Fitting a minibinder to a bacterial phosphatase

The surface this binder covers is a patch of loops and strands flanked by helices on a bacterial enzyme, 2-hydroxy-3-keto-5-methylthiopentenyl-1-phosphate phosphatase. The binder has 65 residues in three helices. All structures and effects on binding described here come from computer prediction, not laboratory measurement.

Target sequence: MKRIVFCDFDGTITQTETFVAMLKHFTPVLAERLLPEIYAKRLTLREGVRRFIQSIPSVRYSEIIEFTRTQPIRPGLLELLDLLDAEAIPFVVISGGLKGMVESVLNPLHDRIHAIHAMEVDTRGTFLQVHSAYESGTELVAKAQIMANYEADQTIAIGDSITDLNMALAASIVFARSPLTRYLEERNQPYIPWNDFFEVRDYLRNHILSRPLEQSLRSH

Starting binder: MTKEEKILKQFIKFMEKLLKKNPTPDEVAYVMYWYDQKLLKASEEIRKEFKKKQQKFFKEFLKLQ

In silico complex, binder last:
């Protein structure tokens, strides 16, 4: 059986919404004006994020990378990766943030991660430019489309926010934390709650990867 | 329609789609458990119908093995 894990970065691997924290730190005035418009859906996430990033001088990109490196990561990621490696399950990171930000946090683990999908940054001009191969009408990074390009018998999604909803609705097995749990509950869609990656690892080991057929079906 | 009736309808819809995708035992177990917990305190009528549908889908799944 071919299994692949697709894991969000911001608020999932990192304990906080790292991309939003970066925007508030580097573009505080613009964040005050534009974040309410995005929340109210008067401005798309795609256009809003592009305006934020393109307002930042390219010379500041190294500061963004350093800011991101200090963000705390959620416990148990290494232990999850150990399980996935032992089972030959690829771990794919999908982020609506900047690829350099994601890579700066995950650099010690780069050999453990099958792929990182995020916005590409071009620093050659005076201001940062962003692009993504999977840009959609409202999103710069369409996570469900990225997941759909992989061939797998079972897809496992791990997420925490509205940007993960479409990926979660398409995945075989979903690990969700708040607020993603609320969006799934509203739609009566199944998920497994999680707080850290030890819990994800334990659930996979005990209920998905080593479970005999009879035990999997017995009490349900 | 009540909240519990909506959940039962979604269970049926989800299982019908799932069984067409050649699911694993673990996928079936995870879905059935989730909806069973959501309906745990539902009315006797809803619980009875849920168990009936659960048994029906379980038999259909075993035929696919």
């Amino acid at each position: 059986m071919k299994r692949i894990v697709f894991c969000d970065f911001d608020g999932t691997i990192t304990q906080t919404e790292t991309f939003v924290a970066m925007l508030k730190h580097f573009t505080p005035v613009l964040a005050e004006r534009l974040l309410p418009e995005i929340y109210a859906k008067r401005l798309t996430l795609r256009e809003g994020v592009r305006r934020f990033i393109q307002s930042i001088p390219s010379v500041r990109y190294s500061e963004i990378i350093e800011f991101t490196r200090t963000q705390p990561i959620r416990p148990g990621l290494l232990e999850l990766l150990d399980l996935l490696d032992a089972e030959a399950i690829p771990f794919v990171v999908i982020s609506g943030g900047l690829k350099g930000m994601v890579e700066s946090v995950l650099n010690p683990l780069h050999d453990r991660i099958h792929a990182i999908h995020a916005m590409e940054v071009d620093t050659r001009g005076t201001f940062l430019q962003v692009h993504s191969a999977y840009e959609s009408g409202t999103e710069l990074v369409a996570k469900a489309q990225i997941m759909a390009n992989y061939e797998a018998d079972q897809t496992i999604a791990i997420g925490d926010s509205i940007t993960d909803l479409n990926m979660a609705l398409a995945a075989s097995i979903v690990f969700a934390r708040s607020p993603l749990t609320r969006y799934l509950e509203e739609r009566n869609q199944p998920y497994i709650p999680w707080n850290d990656f030890f819990e994800v690892r334990d659930y996979l080991r005990n209920h998905i990867l080593s479970r005999p057929l009879e035990q999997s079906l017995r009490s349900h | 329609m009540t909240k519990e009736e909506k959940i039962l309808k979604q269970f049926i819809k989800f299982m019908e789609k799932l069984l067409k995708k050649n699911p694993t035992p673990d996928e079936v177990a995870y879905v059935m458990y989730w909806y069973d917990q959501k309906l745990l305190k539902a009315s006797e009528e809803i619980r009875k119908e849920f168990k009936k549908k659960q048994q029906k889908f379980f038999k259909e799944f075993l035929k696919l093995q």

Each mutant is built on the current lead, the best binder so far, beginning with this starting design.

Problem: What is the predicted effect of Q37R on binding?

Solution: Positive, and the mutant becomes the current lead. The change adds a positive charge to helix 2, but neither glutamine nor arginine holds a steady contact with the target. Binder F14 and E27 even lose touch with target Q189 and S172, respectively, so the contacts leave the gain unexplained.

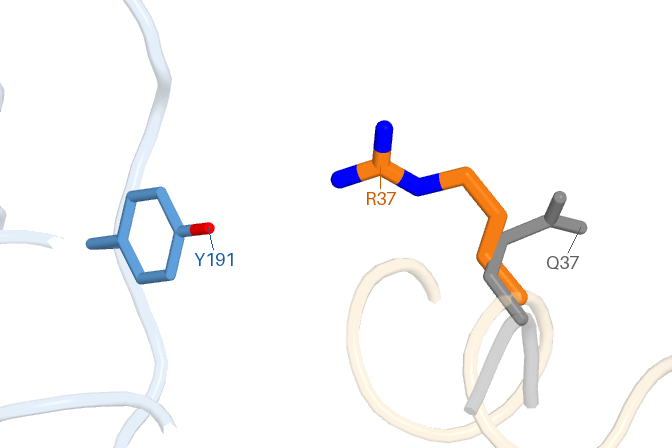
Q37R is shown with target Y191, the old side chain in gray, the new in orange and the target residue in blue. Each close-up shows one of several predicted models, with close polar atoms joined by dashes; the discussion ignores those that don't recur across predictions.

Problem: Rank F14K against the current lead: which is predicted to bind more strongly?

Solution: The mutant appears stronger in the model, and F14K is kept. Phenylalanine in helix 1 rests against target P190. Lysine preserves that contact and adds a hydrogen bond to target Q189, suggesting that a long chain with a polar tip suits this partly polar loop.

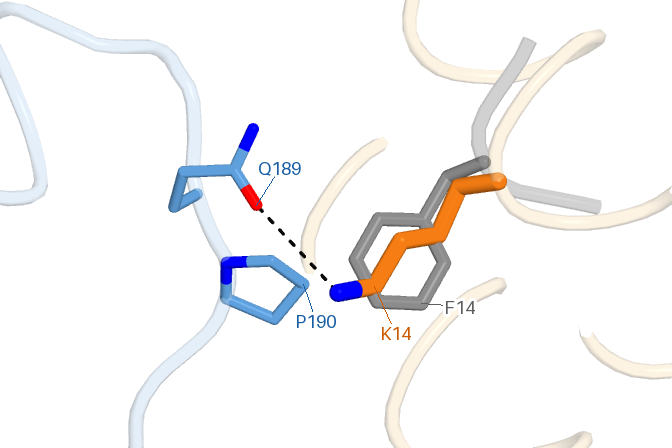
F14K is shown with target Q189 and P190.

Problem: How would you rate P25L+Y33R as a modification?

Solution: Very harmful to predicted binding, so both changes are dropped. Neither helix 2 position has a steady target contact beforehand, and the mutant cannot be placed reliably on the target. This pair alone cannot tell us which change is responsible.

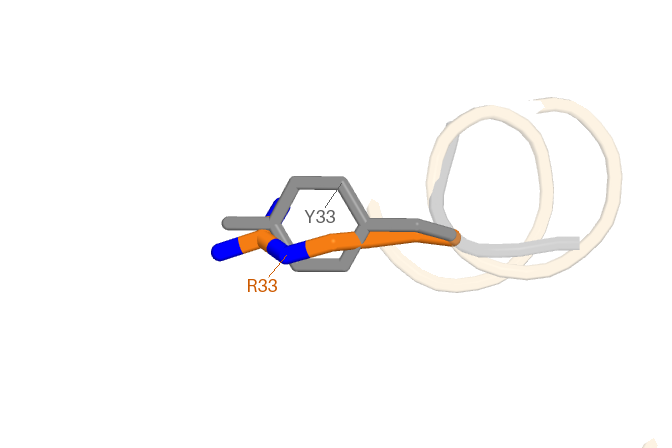
Y33R is shown with the mutant laid onto the current lead's pose.

Problem: How does predicted affinity respond to K14V?

Solution: Predicted affinity falls, and lysine stays. Valine only grazes target Q189, giving up the hydrogen bond and the contact with target P190, probably because it is short and nonpolar. Binder I7 and Q10 also lose interactions with the target's R187–N188 stretch, although binder F61 gains a contact with target L217.

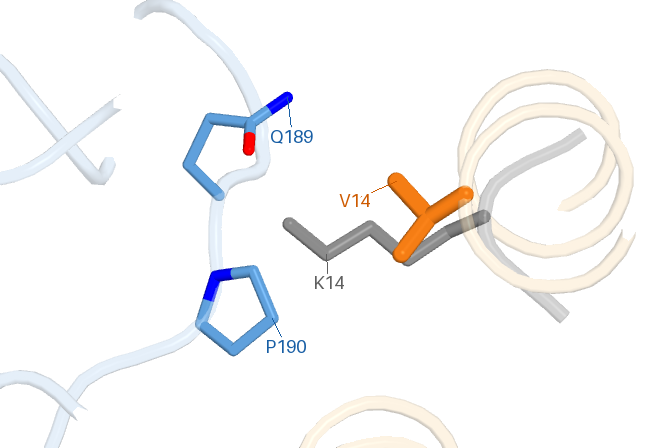
K14V is shown with target Q189 and P190.

Problem: What is A29L expected to do to binding?

Solution: Neutral is the prediction, so alanine stays. Neither side chain at this helix 2 position steadily meets the target, so the added hydrophobic bulk seems to go unused.

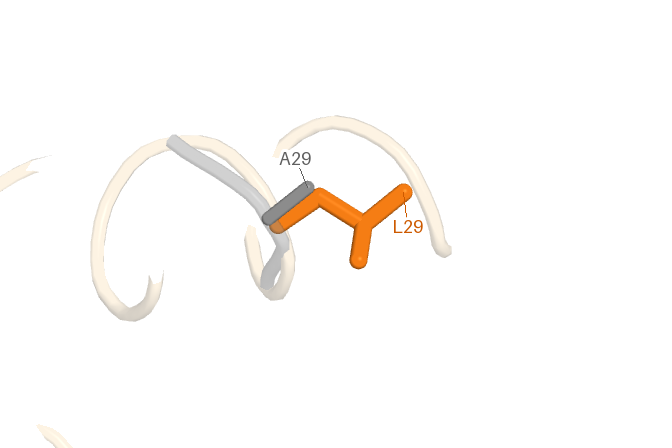
A29L is shown with no target residue close enough to draw.

Problem: Which is predicted to bind more strongly, P25L or the current lead?

Solution: The current lead, by prediction, so proline stays. Neither residue, at the start of helix 2, holds a steady target contact. The hydrogen bond from binder K14 to target Q189 disappears, but nothing local explains the decline.

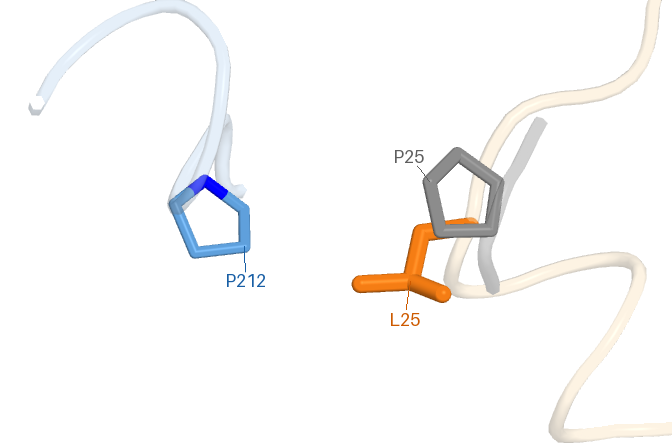
P25L is shown with target P212.

Problem: How would you rate Q10A+D36G?

Solution: Most likely beneficial to modelled binding, and both changes are carried forward. In helix 1, glutamine hydrogen-bonds to target N188 and the backbone of target R187, whereas alanine merely brushes N188. Position 36 in helix 2 sheds a negative charge and has no steady target contact either way. Binder K14 also loses its hydrogen bond to target Q189, so that bond appears dispensable. These losses do not explain the gain, and neither change can be credited alone.

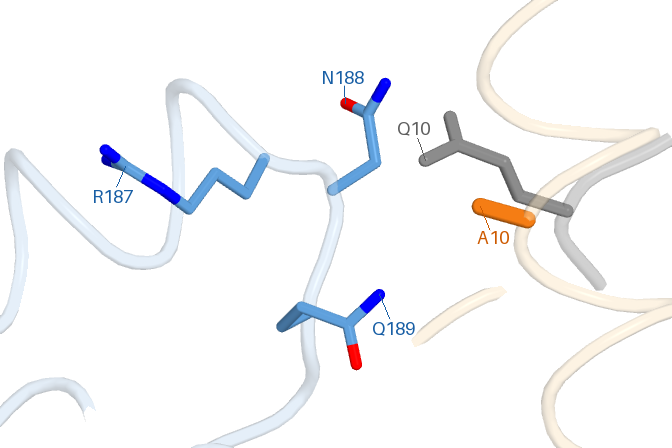
Q10A is shown with target R187, N188 and Q189.

Problem: What happens to predicted affinity with P25L+D26R?

Solution: Predicted affinity falls, and the pair is discarded. Leucine sits against target L213, which proline only skims. Arginine, next along helix 2, keeps aspartate's contact with target I208, adds target H207 and hydrogen-bonds to target S210. More contacts need not make a better design. P25L was unfavorable alone on an earlier lead, so the part played by D26R is uncertain.

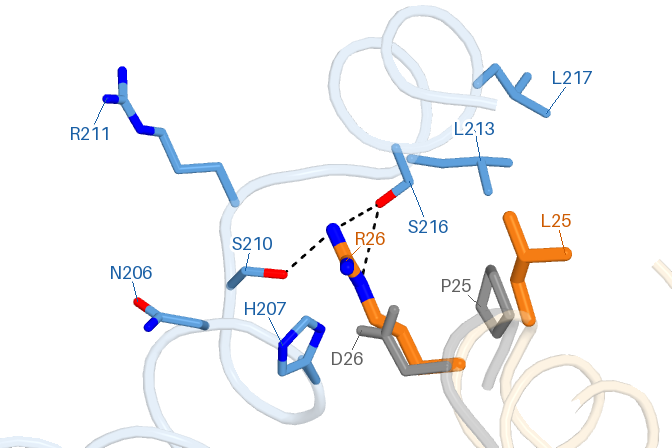
P25L+D26R is shown with target residues including H207, S210 and L213.

Problem: What is the computed effect of Y30F on binding?

Solution: Negative, so tyrosine stays. From helix 2, it nestles against target I173, P190, Y191 and I192 and hydrogen-bonds to the backbone of target V174 and P190. Phenylalanine, lacking the hydroxyl, loses those bonds and the I173 contact. The hydroxyl probably anchors the ring in this largely hydrophobic patch.

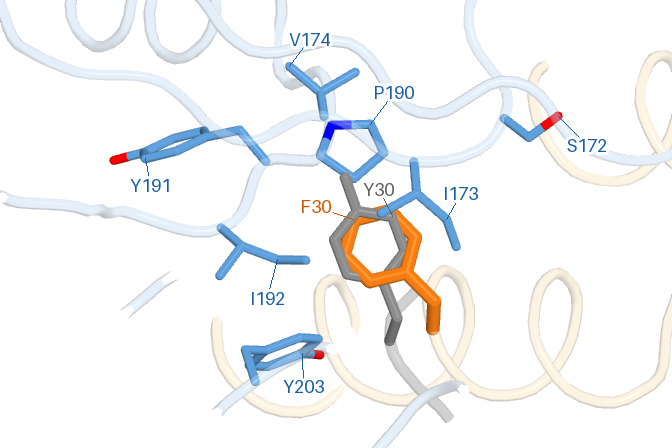
Y30F is shown with target residues including I173, V174, P190, Y191 and I192.

Problem: Rank W34V against the current lead: which should bind more strongly?

Solution: The current lead is predicted to bind far more strongly and is retained. Tryptophan in helix 2 spreads across target N188, Q189, P190 and Y191. With valine, no dependable bound arrangement emerges, suggesting that a small branched group cannot replace the broad ring on this loop.

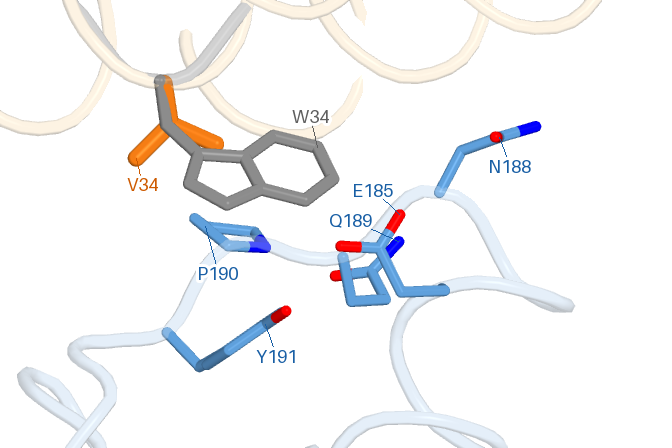
W34V is laid onto the current lead's pose beside target E185 and N188 through Y191.

Problem: How would you rate I7L?

Solution: Most likely neutral for predicted binding, so isoleucine stays. Leucine in helix 1 meets target N188 more fully, but a hydrocarbon against a polar amide may offer little.

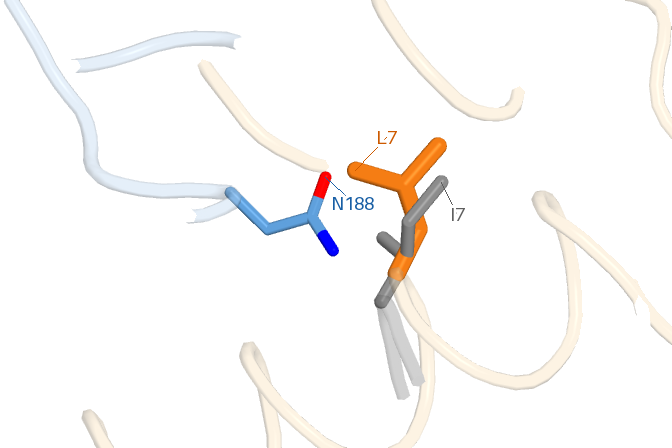
I7L is shown with target N188.

Problem: How does predicted affinity respond to Y30R?

Solution: Predicted affinity falls steeply, and the change is rejected. Of tyrosine's target partners, arginine keeps only I173, and the backbone hydrogen bonds vanish. Binder D26 also parts from target I208. A flexible, charged chain seems poorly suited to this hydrophobic site.

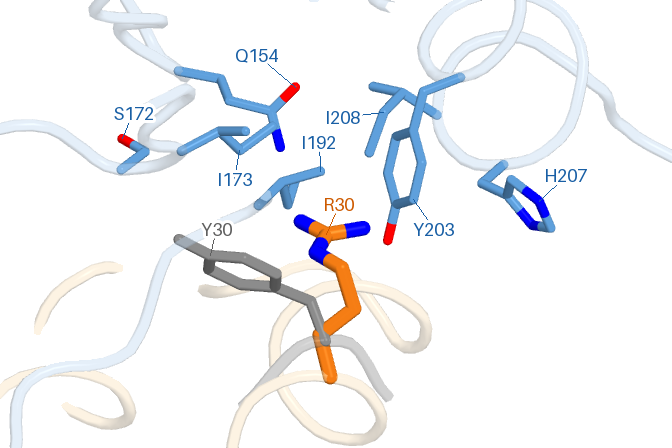
Y30R is shown with target residues including I173, I192 and I208.

Problem: What is the expected effect of D26N+Y35E on binding?

Solution: Strongly negative in the model, so neither is kept. In the current lead, D26 touches target I208, while Y35, also in helix 2, lies against target N188 and P190 and hydrogen-bonds to the N188 backbone. The mutant has no trustworthy placement. Trading that ring for a carboxylate could be costly, but its effect cannot be separated from neutralizing D26.

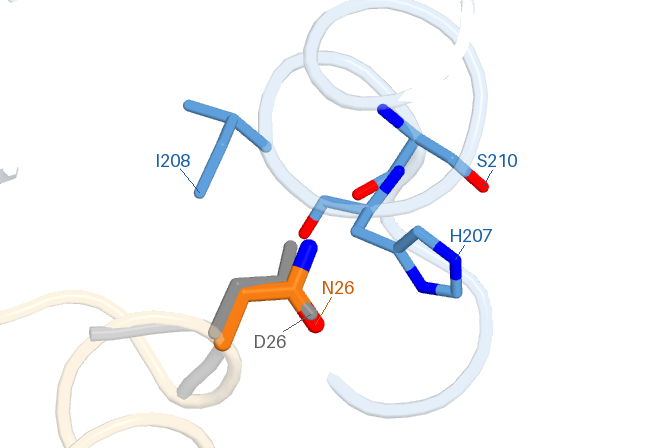
D26N is laid onto the current lead's pose beside target H207, I208 and S210.

Problem: Which should bind more strongly, T24K or the current lead?

Solution: The current lead, by a wide predicted margin, so threonine stays. It sits in the loop before helix 2, touching target M1. With lysine, the binder's position becomes uncertain; perhaps a long, charged chain fits this junction poorly.

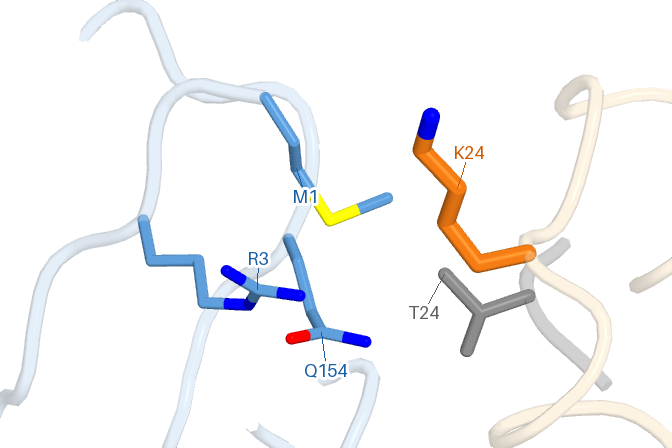
T24K is shown with target M1, R3 and Q154.

Problem: How would you rate P25D?

Solution: Most likely neutral for computed binding, and it is not adopted. Aspartate gives up proline's faint contact with target L213 at no clear cost. Proline itself therefore seems unnecessary, although leucine fares worse here.

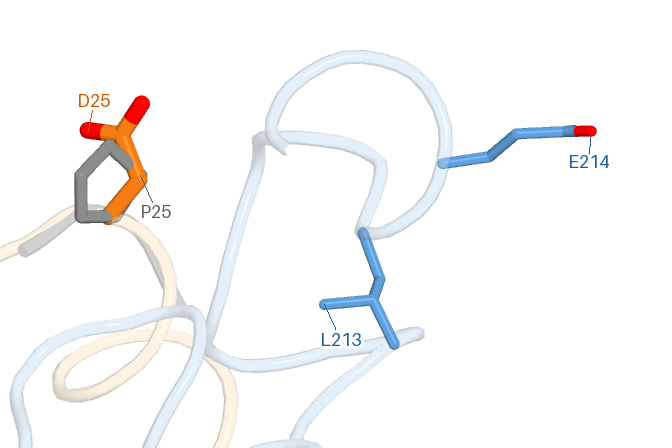
P25D is shown with target L213 and E214.

Problem: What happens to predicted affinity with Y30V?

Solution: Predicted affinity falls, and tyrosine remains. Valine only grazes target I192, Y203 and H220, losing both the ring's close fit and the backbone hydrogen bonds. It does less damage than arginine, consistent with a site that tolerates nonpolar groups better than a positive charge.

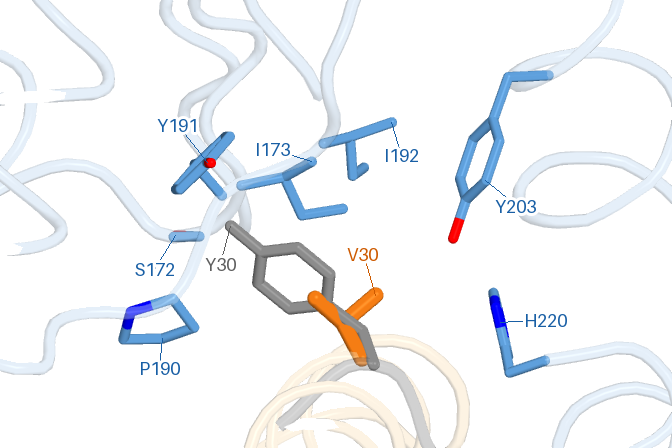
Y30V is shown with target residues including I173, I192, Y203 and H220.

The best design overall carries Q10A+F14K+D36G+Q37R. It is predicted to bind far better than the start, with a confidently modelled interface.

Final binder: MTKEEKILKAFIKKMEKLLKKNPTPDEVAYVMYWYGRKLLKASEEIRKEFKKKQQKFFKEFLKLQ

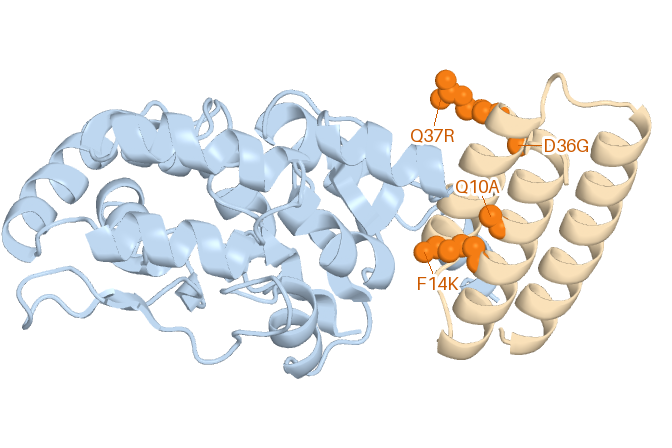
The final complex is shown with the target pale blue, the binder pale orange and side chains differing from the start as orange spheres.

The predictions favor an interface carried by aromatic residues on binder helix 2. Position 30 wants tyrosine, with its ring against target I173 and P190 through I192 and its hydroxyl reaching the target backbone. Position 34 wants a broad ring like tryptophan's across the target's N188–Y191 loop. Binder Y35 engages that loop too, though it is only tested in a pair.

Around this core, the predictions favor lysine over phenylalanine or valine at 14, threonine over lysine at 24, arginine at 37, and A10 together with G36. Binder D26 meets target I208, binder E27 meets target Q154 and I173, and binder K38 forms a salt bridge with target E185, but their individual worth is untested. The predictions disfavor shrinking the side chains at 30 or 34, removing the hydroxyl or placing arginine at 30, and putting leucine at 25.